Swaps in a minibinder against a DUF4145 domain-containing protein

The starting design is a 63-residue minibinder that meets its target with both helices and strands. The target is a DUF4145 domain-containing protein from Pseudomonadota, possibly a single domain of it. Every verdict on binding here is computed from a predicted structure, and nothing is measured.

Starting design: RKIIIVFYNKGNTEYKVLDEEDLKELKKILGDEDEDDLKVAIIYAFYYSATNGIGFDFDLIIL

Target: MDESAAKWEELLNPDIAREKLISASLYIAAFEILKDSICNRIRSFYSIGFDPTGSITDRKYTSEVLARNRSPLYASLDWLKEHEVLDSADIESFERIKAIRNNMAHNLQSLIFGESSFGHVEMFQELAALLRKIEAWWVINVKIPTNPNFDGQEIDEDGVVPGPVIMLQIMIEVATGNKEYLDRYREMCGREH

In silico complex, binder last:
């Protein structure tokens, strides 16, 4: 079979085309969730003070976070590294994750018309692990210690399941055709009516 | 085993504790008494959020 004919058969196959587009879209969405986790947790952390003319938090966020880099993303990564949330290997993992996202966005035609993978399927695990590391740190080191309901409670880090990690996993499963969460949700709603 | 669900709603925090009896009852409602505790808690968290008009903003803590 001619190589060109085989590529056209793959291109015209709706199941293959749909899988490629969904997979790429999921990776881009996962990257945005990760980027939001890197940036917005820090911004919220600095939003606890006010005065009549404005938020003290805005000034401290600008001087202690945004001043680190012209890019708020890299400023936030530098802050996370300084506070030992992330190490150098984690920053390298982020760069690999971002490089794949940029390559996919820039070369979408190659994804659709060529090889089915830019490594993004395999990189999902690194992305999820990094997201969990960041979000779990905020739960353990900020959310729990500032909550009196947890005073005296021993919390195992392995027992923390951050919401953004759950949402990422559910997004992937639903988008890839898993109907179980919908079915179970309906069962829960139906029994409570 | 206990699972705590911490819901965040417009700057407020709400807690739901699911003990062994709660999880067992939820599994009966779902018709699968062998289901995973974490999965059951996640489904309940979605249901609770939807029923109370809360966004899907929560964390789970397994004790």
């Amino acid at each position: 079979m001619d190589e060109s004919a085989a590529k056209w058969e793959e291109l015209l196959n709706p199941d293959i085309a749909r899988e490629k587009l969904i997979s790429a879209s999921l990776y881009i969405a996962a990257f945005e969730i990760l980027k939001d986790s890197i940036c917005n947790r820090i911004r919220s952390f600095y939003s606890i003070g006010f005065d009549p003319t404005g938020s003290i938090t805005d000034r401290k966020y600008t001087s202690e976070v945004l001043a680190r880099n012209r890019s708020p993303l890299y400023a936030s990564l530098d802050w996370l590294k300084e506070h030992e949330v992330l190490d150098s290997a984690d920053i390298e993992s982020f760069e690999r994750i971002k490089a794949i996202r940029n390559n996919m966005a820039h070369n979408l035609q190659s994804l659709i018309f060529g090889e089915s993978s830019f490594g993004h399927v395999e990189m999902f695990q690194e992305l999820a692990a990094l997201l969990r590391k960041i979000e779990a740190w905020w739960v353990i080191n900020v959310k729990i210690p500032t909550n009196p309901n947890f005073d005296g409670q021993e919390i195992d880090e392995d027992g923390v399941v951050p919401g953004p990690v759950i949402m990422l996993q559910i997004m992937i499963e639903v988008a890839t055709g898993n109907k179980e969460y919908l079915d179970r949700y309906r069962e829960m709603c139906g029994r409570e009516h | 085993r206990k699972i705590i669900i911490v819901f965040y709603n417009k700057g407020n925090t709400e807690y739901k504790v699911l003990d062994e009896e709660d999880l067992k009852e939820l599994k009966k409602i779902l018709g699968d008494e062998d289901e995973d505790d974490l999965k059951v808690a996640i489904i309940y968290a979605f249901y609770y959020s939807a029923t109370n008009g809360i966004g899907f903003d929560f964390d789970l803590i397994i004790l």

The binder's third strand runs along target residues Gly159 to Gly163, held by hydrogen bonds between the backbones. Side chains from its strands gather around target Phe150, and binder Asp59 forms a salt bridge with target Lys143. The binder's helices cover a helical surface of the target that includes Ile166, Tyr181, Arg184 and Met188. Each round makes its swaps in the incumbent, the best design so far.

Round 1. T51E and L60V go in together, and computed binding goes up. Binder position 51, in the second helix, has no steady target contact before or after. In the third strand, Val60 keeps the leucine's backbone bond to target Val161 and its contact with Ile166. Binder Phe56 settles against target Ile166 and Met167, while binder Phe46 trades Met167 for Tyr185. Valine's preference for strands may help, but neither swap is tested alone. Both are carried forward.

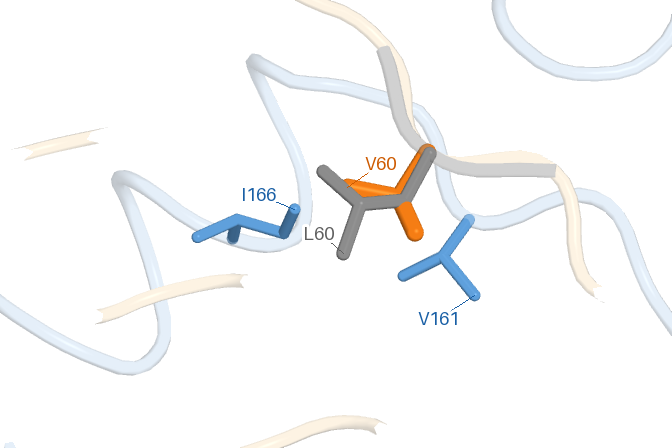
The L60V swap, with the old side chain in gray, the new one in orange, and target Val161 and Ile166 in blue. The close-ups each come from a single predicted structure, whose polar contacts are dashed; some don't hold up in repeat predictions, and the text doesn't count them.

Round 2. With Y8F and L30R, the design is predicted to bind worse than the incumbent. In the binder's first strand, Phe8 loses the tyrosine's contact with target Lys143. In the first helix, Arg30 still touches target Arg184 but gives up the leucine's backbone hydrogen bond to it, along with the contact to Met188. Placing a positive charge beside another is a plausible cost, though either swap could contribute. Neither is kept.

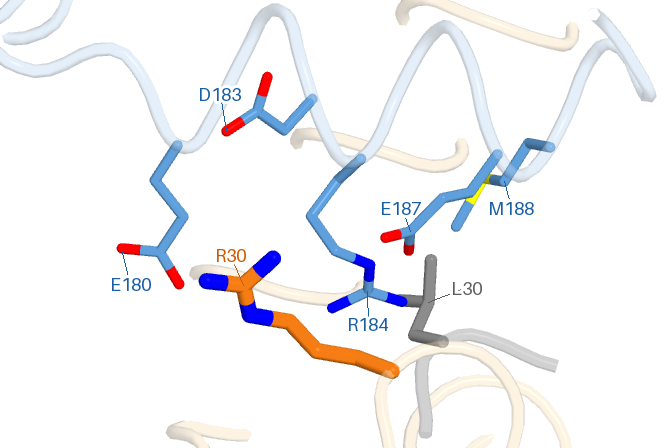
The L30R swap beside target Glu180, Asp183, Arg184, Glu187 and Met188.

Round 3. I62F leaves computed binding about where it was. Near the end of the binder's third strand, Phe62 keeps the backbone bond and contact with target Gly159 and also reaches Val161, while binder Leu63 loses touch with target Gln153. The position seems to work mainly through its backbone, so a larger hydrophobic side chain adds little. The incumbent stays.

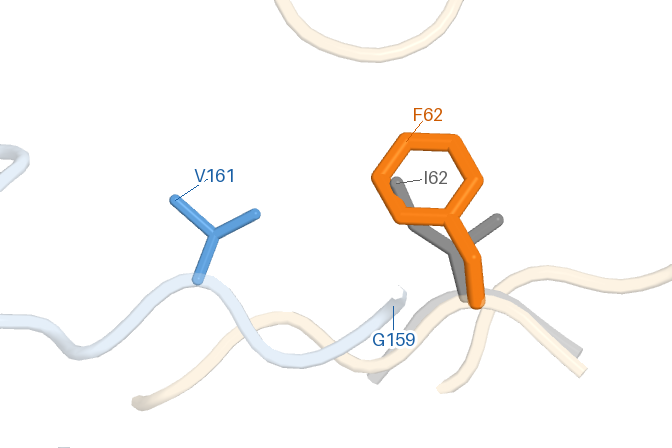
The I62F swap with target Gly159 and Val161.

Round 4. D32N makes no appreciable difference to predicted binding. The aspartate, in the loop after the binder's first helix, forms a salt bridge with target Arg184, whereas the neutral asparagine has no steady contact. The backbone bond from binder Leu30 to that arginine goes too. These polar links appear dispensable, perhaps because water competes for them. The swap is not adopted.

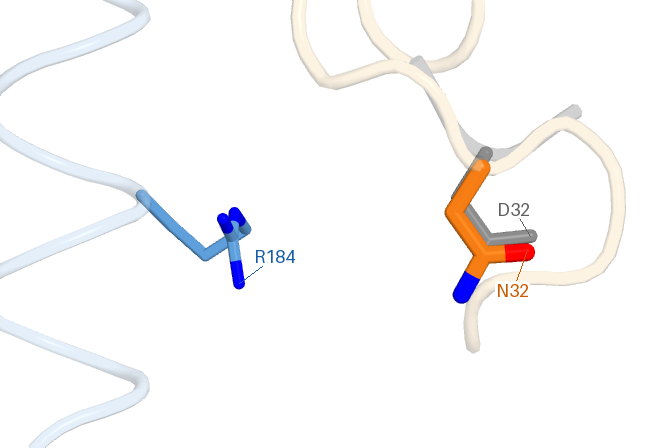
The D32N swap near target Arg184.

Round 5. Y8R is paired with F46H, and computed binding drops steeply. Binder Arg8 loses the tyrosine's contact with target Lys143, whose charge it now shares. In the second helix, Phe46 lies against target Ile170 and Tyr185, but histidine only grazes Tyr185. Binder Lys39 also stops resting against target Glu180 and Tyr181. A smaller, more polar ring probably suits this hydrophobic patch poorly, though the swaps cannot be separated. Both are dropped.

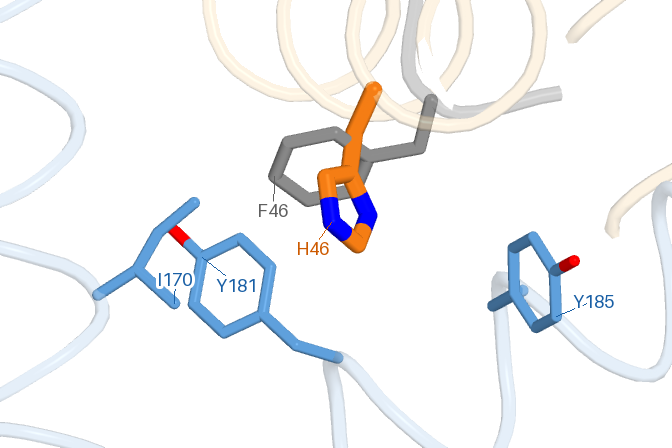
The F46H swap among target Ile170, Tyr181 and Tyr185.

Round 6. The design with F46H and F58Q is predicted to bind far worse. Binder His46 retains target Ile170 this time but loses Tyr185, and binder Lys39 parts from target Tyr181. In the third strand, Gln58 keeps the backbone bond to target Gly163. Both designs containing His46 fare badly, which casts suspicion on it, but each has a companion swap that also removes an aromatic ring. The incumbent stands.

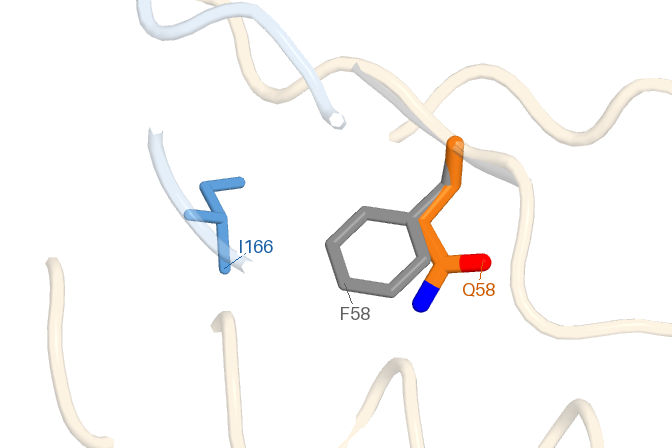
The F58Q swap next to target Ile166.

Round 7. I4W and D59W send computed binding sharply down. In the binder's first strand, Trp4 adds target Asn149 to the existing Phe150 contact. Binder Trp59 spreads over target Val139, Lys143, Ile144, Phe150 and Pro162, but lacks the aspartate's salt bridge to Lys143 and hydrogen bond to the Gly163 backbone. Binder Phe58 loses its own backbone bond to Gly163, and binder Val6 and Tyr8 lose contacts as well. The added bulk seems to disturb a specific polar arrangement that broader contact cannot replace. Neither swap is kept.

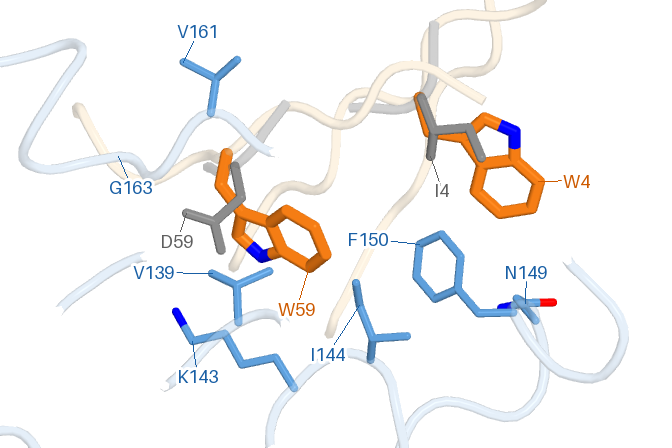
The D59W and I4W swaps with target Val139, Lys143, Ile144, Asn149, Phe150, Val161 and Gly163.

Round 8. With L38K, computed binding goes down. The lysine, in the binder's second helix, touches target Val161 just as the leucine does. Binder Lys39 loses its close fit against target Glu180, and binder Leu63 leaves target Gln153. A likely explanation is that a charged side chain makes a poorer partner for valine, even when the contact survives. Leu38 stays.

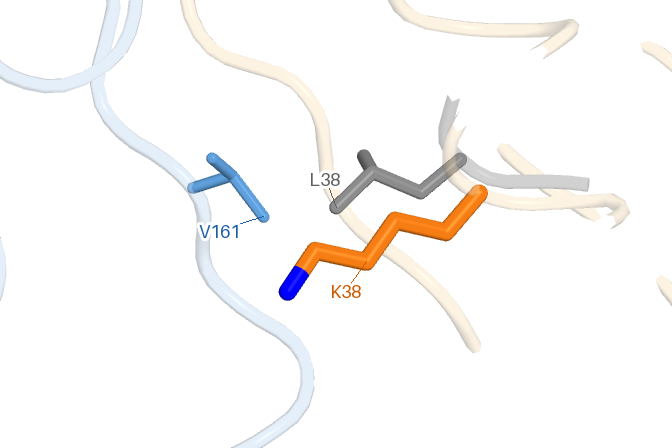
The L38K swap beside target Val161.

Round 9. V60E is predicted to bind much worse than the incumbent. Binder Glu60 abandons the backbone bond to target Val161 and the contact with Ile166, instead meeting Val139 and forming a salt bridge with Lys143. Binder Ile61 takes over the valine's former partners, and binder Asp59 now pairs its backbone with target Gly163. This suggests that the strand slips by a residue, turning the charge away from a hydrophobic site. Binder Val6, Tyr8 and Phe56 all lose contacts, and the swap is discarded.

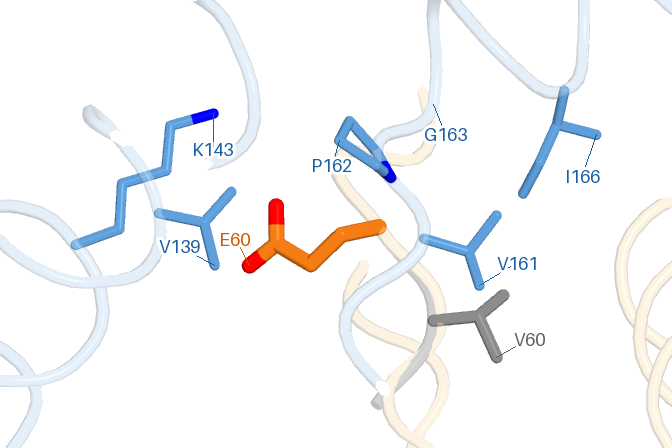
The V60E swap with target Val139, Lys143, Val161, Pro162, Gly163 and Ile166.

Round 10. I43P lowers computed binding. From the binder's second helix, Ile43 reaches target Tyr181, Arg184 and Met188, and proline loses Tyr181. One turn away, binder Lys39 loses its salt bridge to target Glu180. Proline is shorter and cannot donate a helical backbone hydrogen bond, so it may both cover less of the target and distort the helix. The incumbent is unchanged.

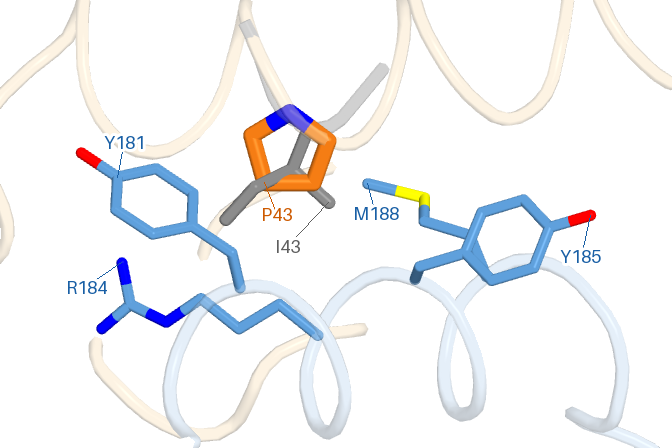
The I43P swap facing target Tyr181, Arg184, Tyr185 and Met188.

Round 11. Under Y8F and F58Y, computed binding falls a long way. The pair removes a hydroxyl from one binder ring and adds one to another. Yet Phe8 still touches target Lys143, Tyr58 keeps the backbone bond to target Gly163, and nothing is lost elsewhere. The contacts do not explain the drop, and neither swap is retained.

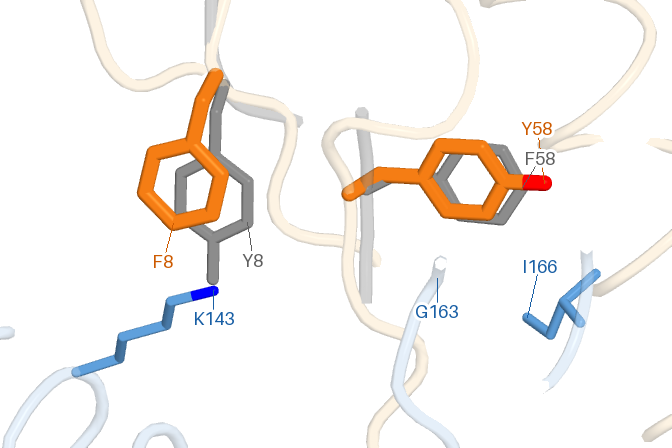
The F58Y and Y8F swaps with target Lys143, Gly163 and Ile166.

Round 12. F56P is predicted to bind about as well as the incumbent. Proline in this binder loop gives up the phenylalanine's contacts with target Ile166 and Met167, while binder Phe46 picks up Met167. Either that compensates or the loop's contacts matter little. Phe56 remains.

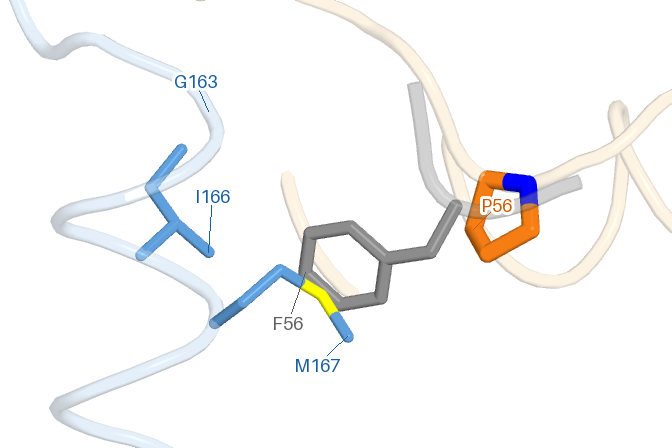
The F56P swap near target Gly163, Ile166 and Met167.

Round 13. K39L comes with L63K, and computed binding holds level. In the second helix, Leu39 keeps target Tyr181 but loses the lysine's salt bridge to Glu180. At the binder's C-terminus, Lys63 hydrogen-bonds to target Gln153, which the leucine simply leans against. Binder Ala50 loses target Tyr185. A loss and a gain may cancel, or both swaps may be neutral. The incumbent stays.

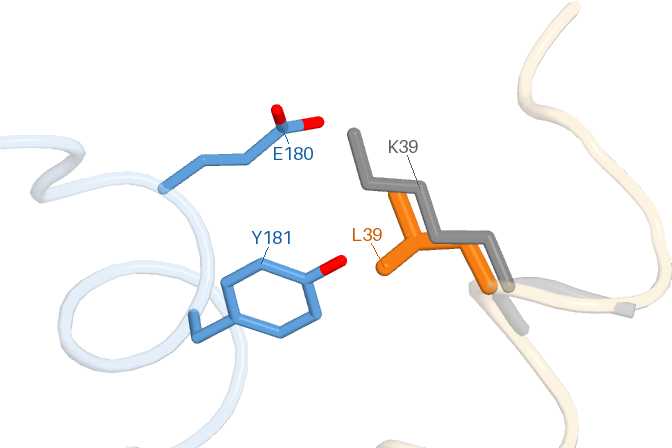
The K39L swap beside target Glu180 and Tyr181.

Round 14. With L63Q, the design is predicted to bind better. The binder's last residue leaves target Gln153, hydrogen-bonds to the backbone of Glu154 and Asp156, and rests against Ile155. Binder Tyr15 gains a hydrogen bond to target Gln153, while binder Ile61 loses Ile155. Glutamine's amide can both donate and accept hydrogen bonds, which probably suits the free backbone groups of this target loop. Gln63 joins Glu51 and Val60 in the new incumbent.

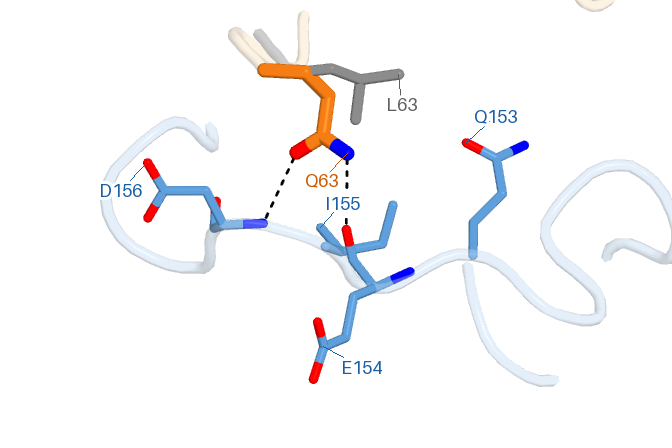
The L63Q swap along target Gln153, Glu154, Ile155 and Asp156.

Round 15. I43D takes computed binding down. The aspartate loses the isoleucine's contacts with target Tyr181, Arg184 and Met188 and sits near the similarly charged Glu180. Binder Leu26 and Leu30 also come away from target Met188. Together with the proline result, this suggests that the site needs a sizeable hydrophobic side chain on a regular helix. Ile43 is retained.

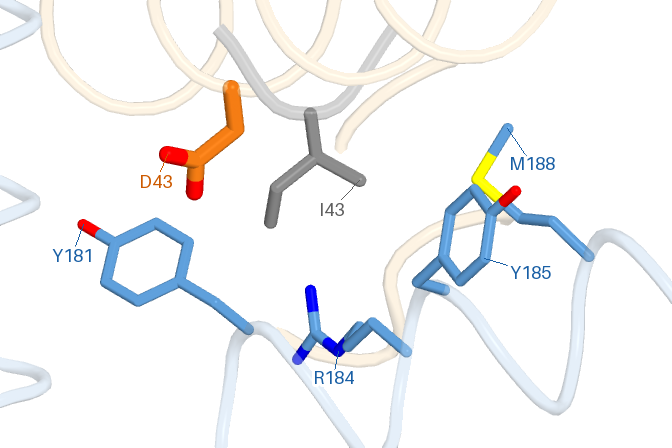
The I43D swap with target Tyr181, Arg184, Tyr185 and Met188.

Round 16. The V60Y design is predicted to bind worse. Binder Tyr60 keeps the backbone bond to target Val161 and the contact with Ile166. Binder Phe56 loses Ile166 and Met167, and binder Asp57 gains a salt bridge to target Arg41. Since round 12 sheds the same Phe56 contacts without evident cost, crowding by the large ring may be the better explanation. Val60 stays.

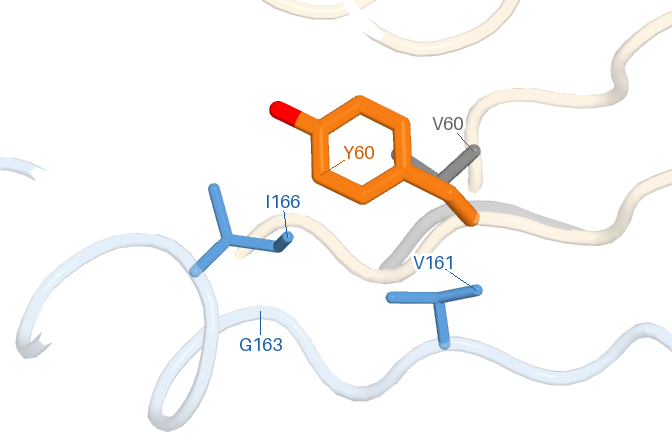
The V60Y swap beside target Val161, Gly163 and Ile166.

Round 17. Y15T and G31R leave predicted binding essentially unchanged. In the binder's second strand, Thr15 loses the tyrosine's contact with target Phe150 and hydrogen bond to Gln153, but stays against Asn149 and forms a hydrogen bond with it. Binder loop position 31 has no steady target contact as either glycine or arginine. The exchange at position 15 may be roughly even. Neither swap is carried forward.

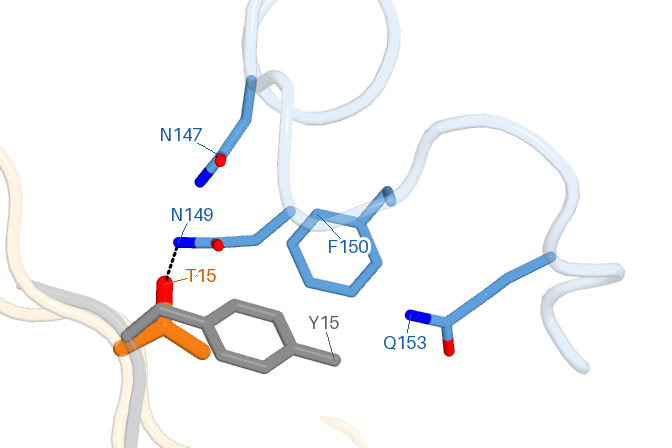
The Y15T swap with target Asn147, Asn149, Phe150 and Gln153.

The best design overall is the incumbent from round 14. It carries T51E, L60V and L63Q, is predicted to bind better than the start, and has a confidently modelled interface.

Final design: RKIIIVFYNKGNTEYKVLDEEDLKELKKILGDEDEDDLKVAIIYAFYYSAENGIGFDFDVIIQ

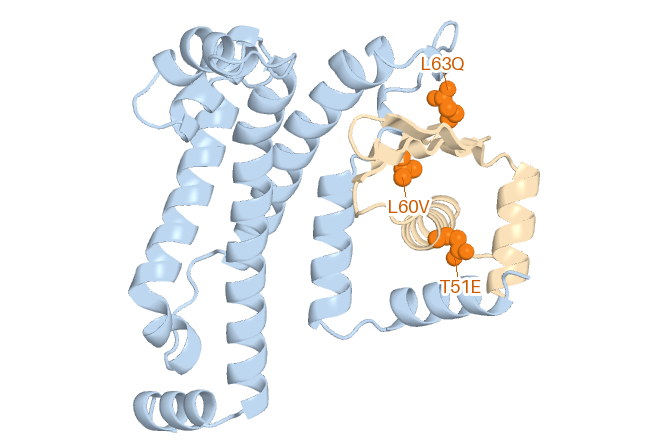
The whole final complex, with the target in pale blue, the binder in pale orange, and the side chains changed by T51E, L60V and L63Q as orange spheres.

Against this target, the predictions favor a binder strand that pairs in register with target Gly159, Val161 and Gly163. Along that strand they favor a compact hydrophobic residue such as valine at binder position 60, facing target Ile166, and a terminal glutamine that reaches the backbone of target Glu154 and Asp156. Binder Asp59, paired with target Lys143, looks worth keeping, as do Tyr8 and Phe58, although these are changed only alongside other swaps.

On the binder's second helix, the predictions favor hydrophobic side chains: Leu38 against target Val161, and Ile43 against target Tyr181, Arg184 and Met188. Paired swaps give less direct support to binder Phe46 and Leu30. There appears to be more freedom at binder positions 32, 56 and 62, and possibly at 15, 31 and 39. The changes to avoid are lysine at 38, an acid at 43 or 60, proline at 43 and a large ring at 60, and probably also histidine at 46, tryptophans at 4 and 59 together, and arginine at 30 beside target Arg184.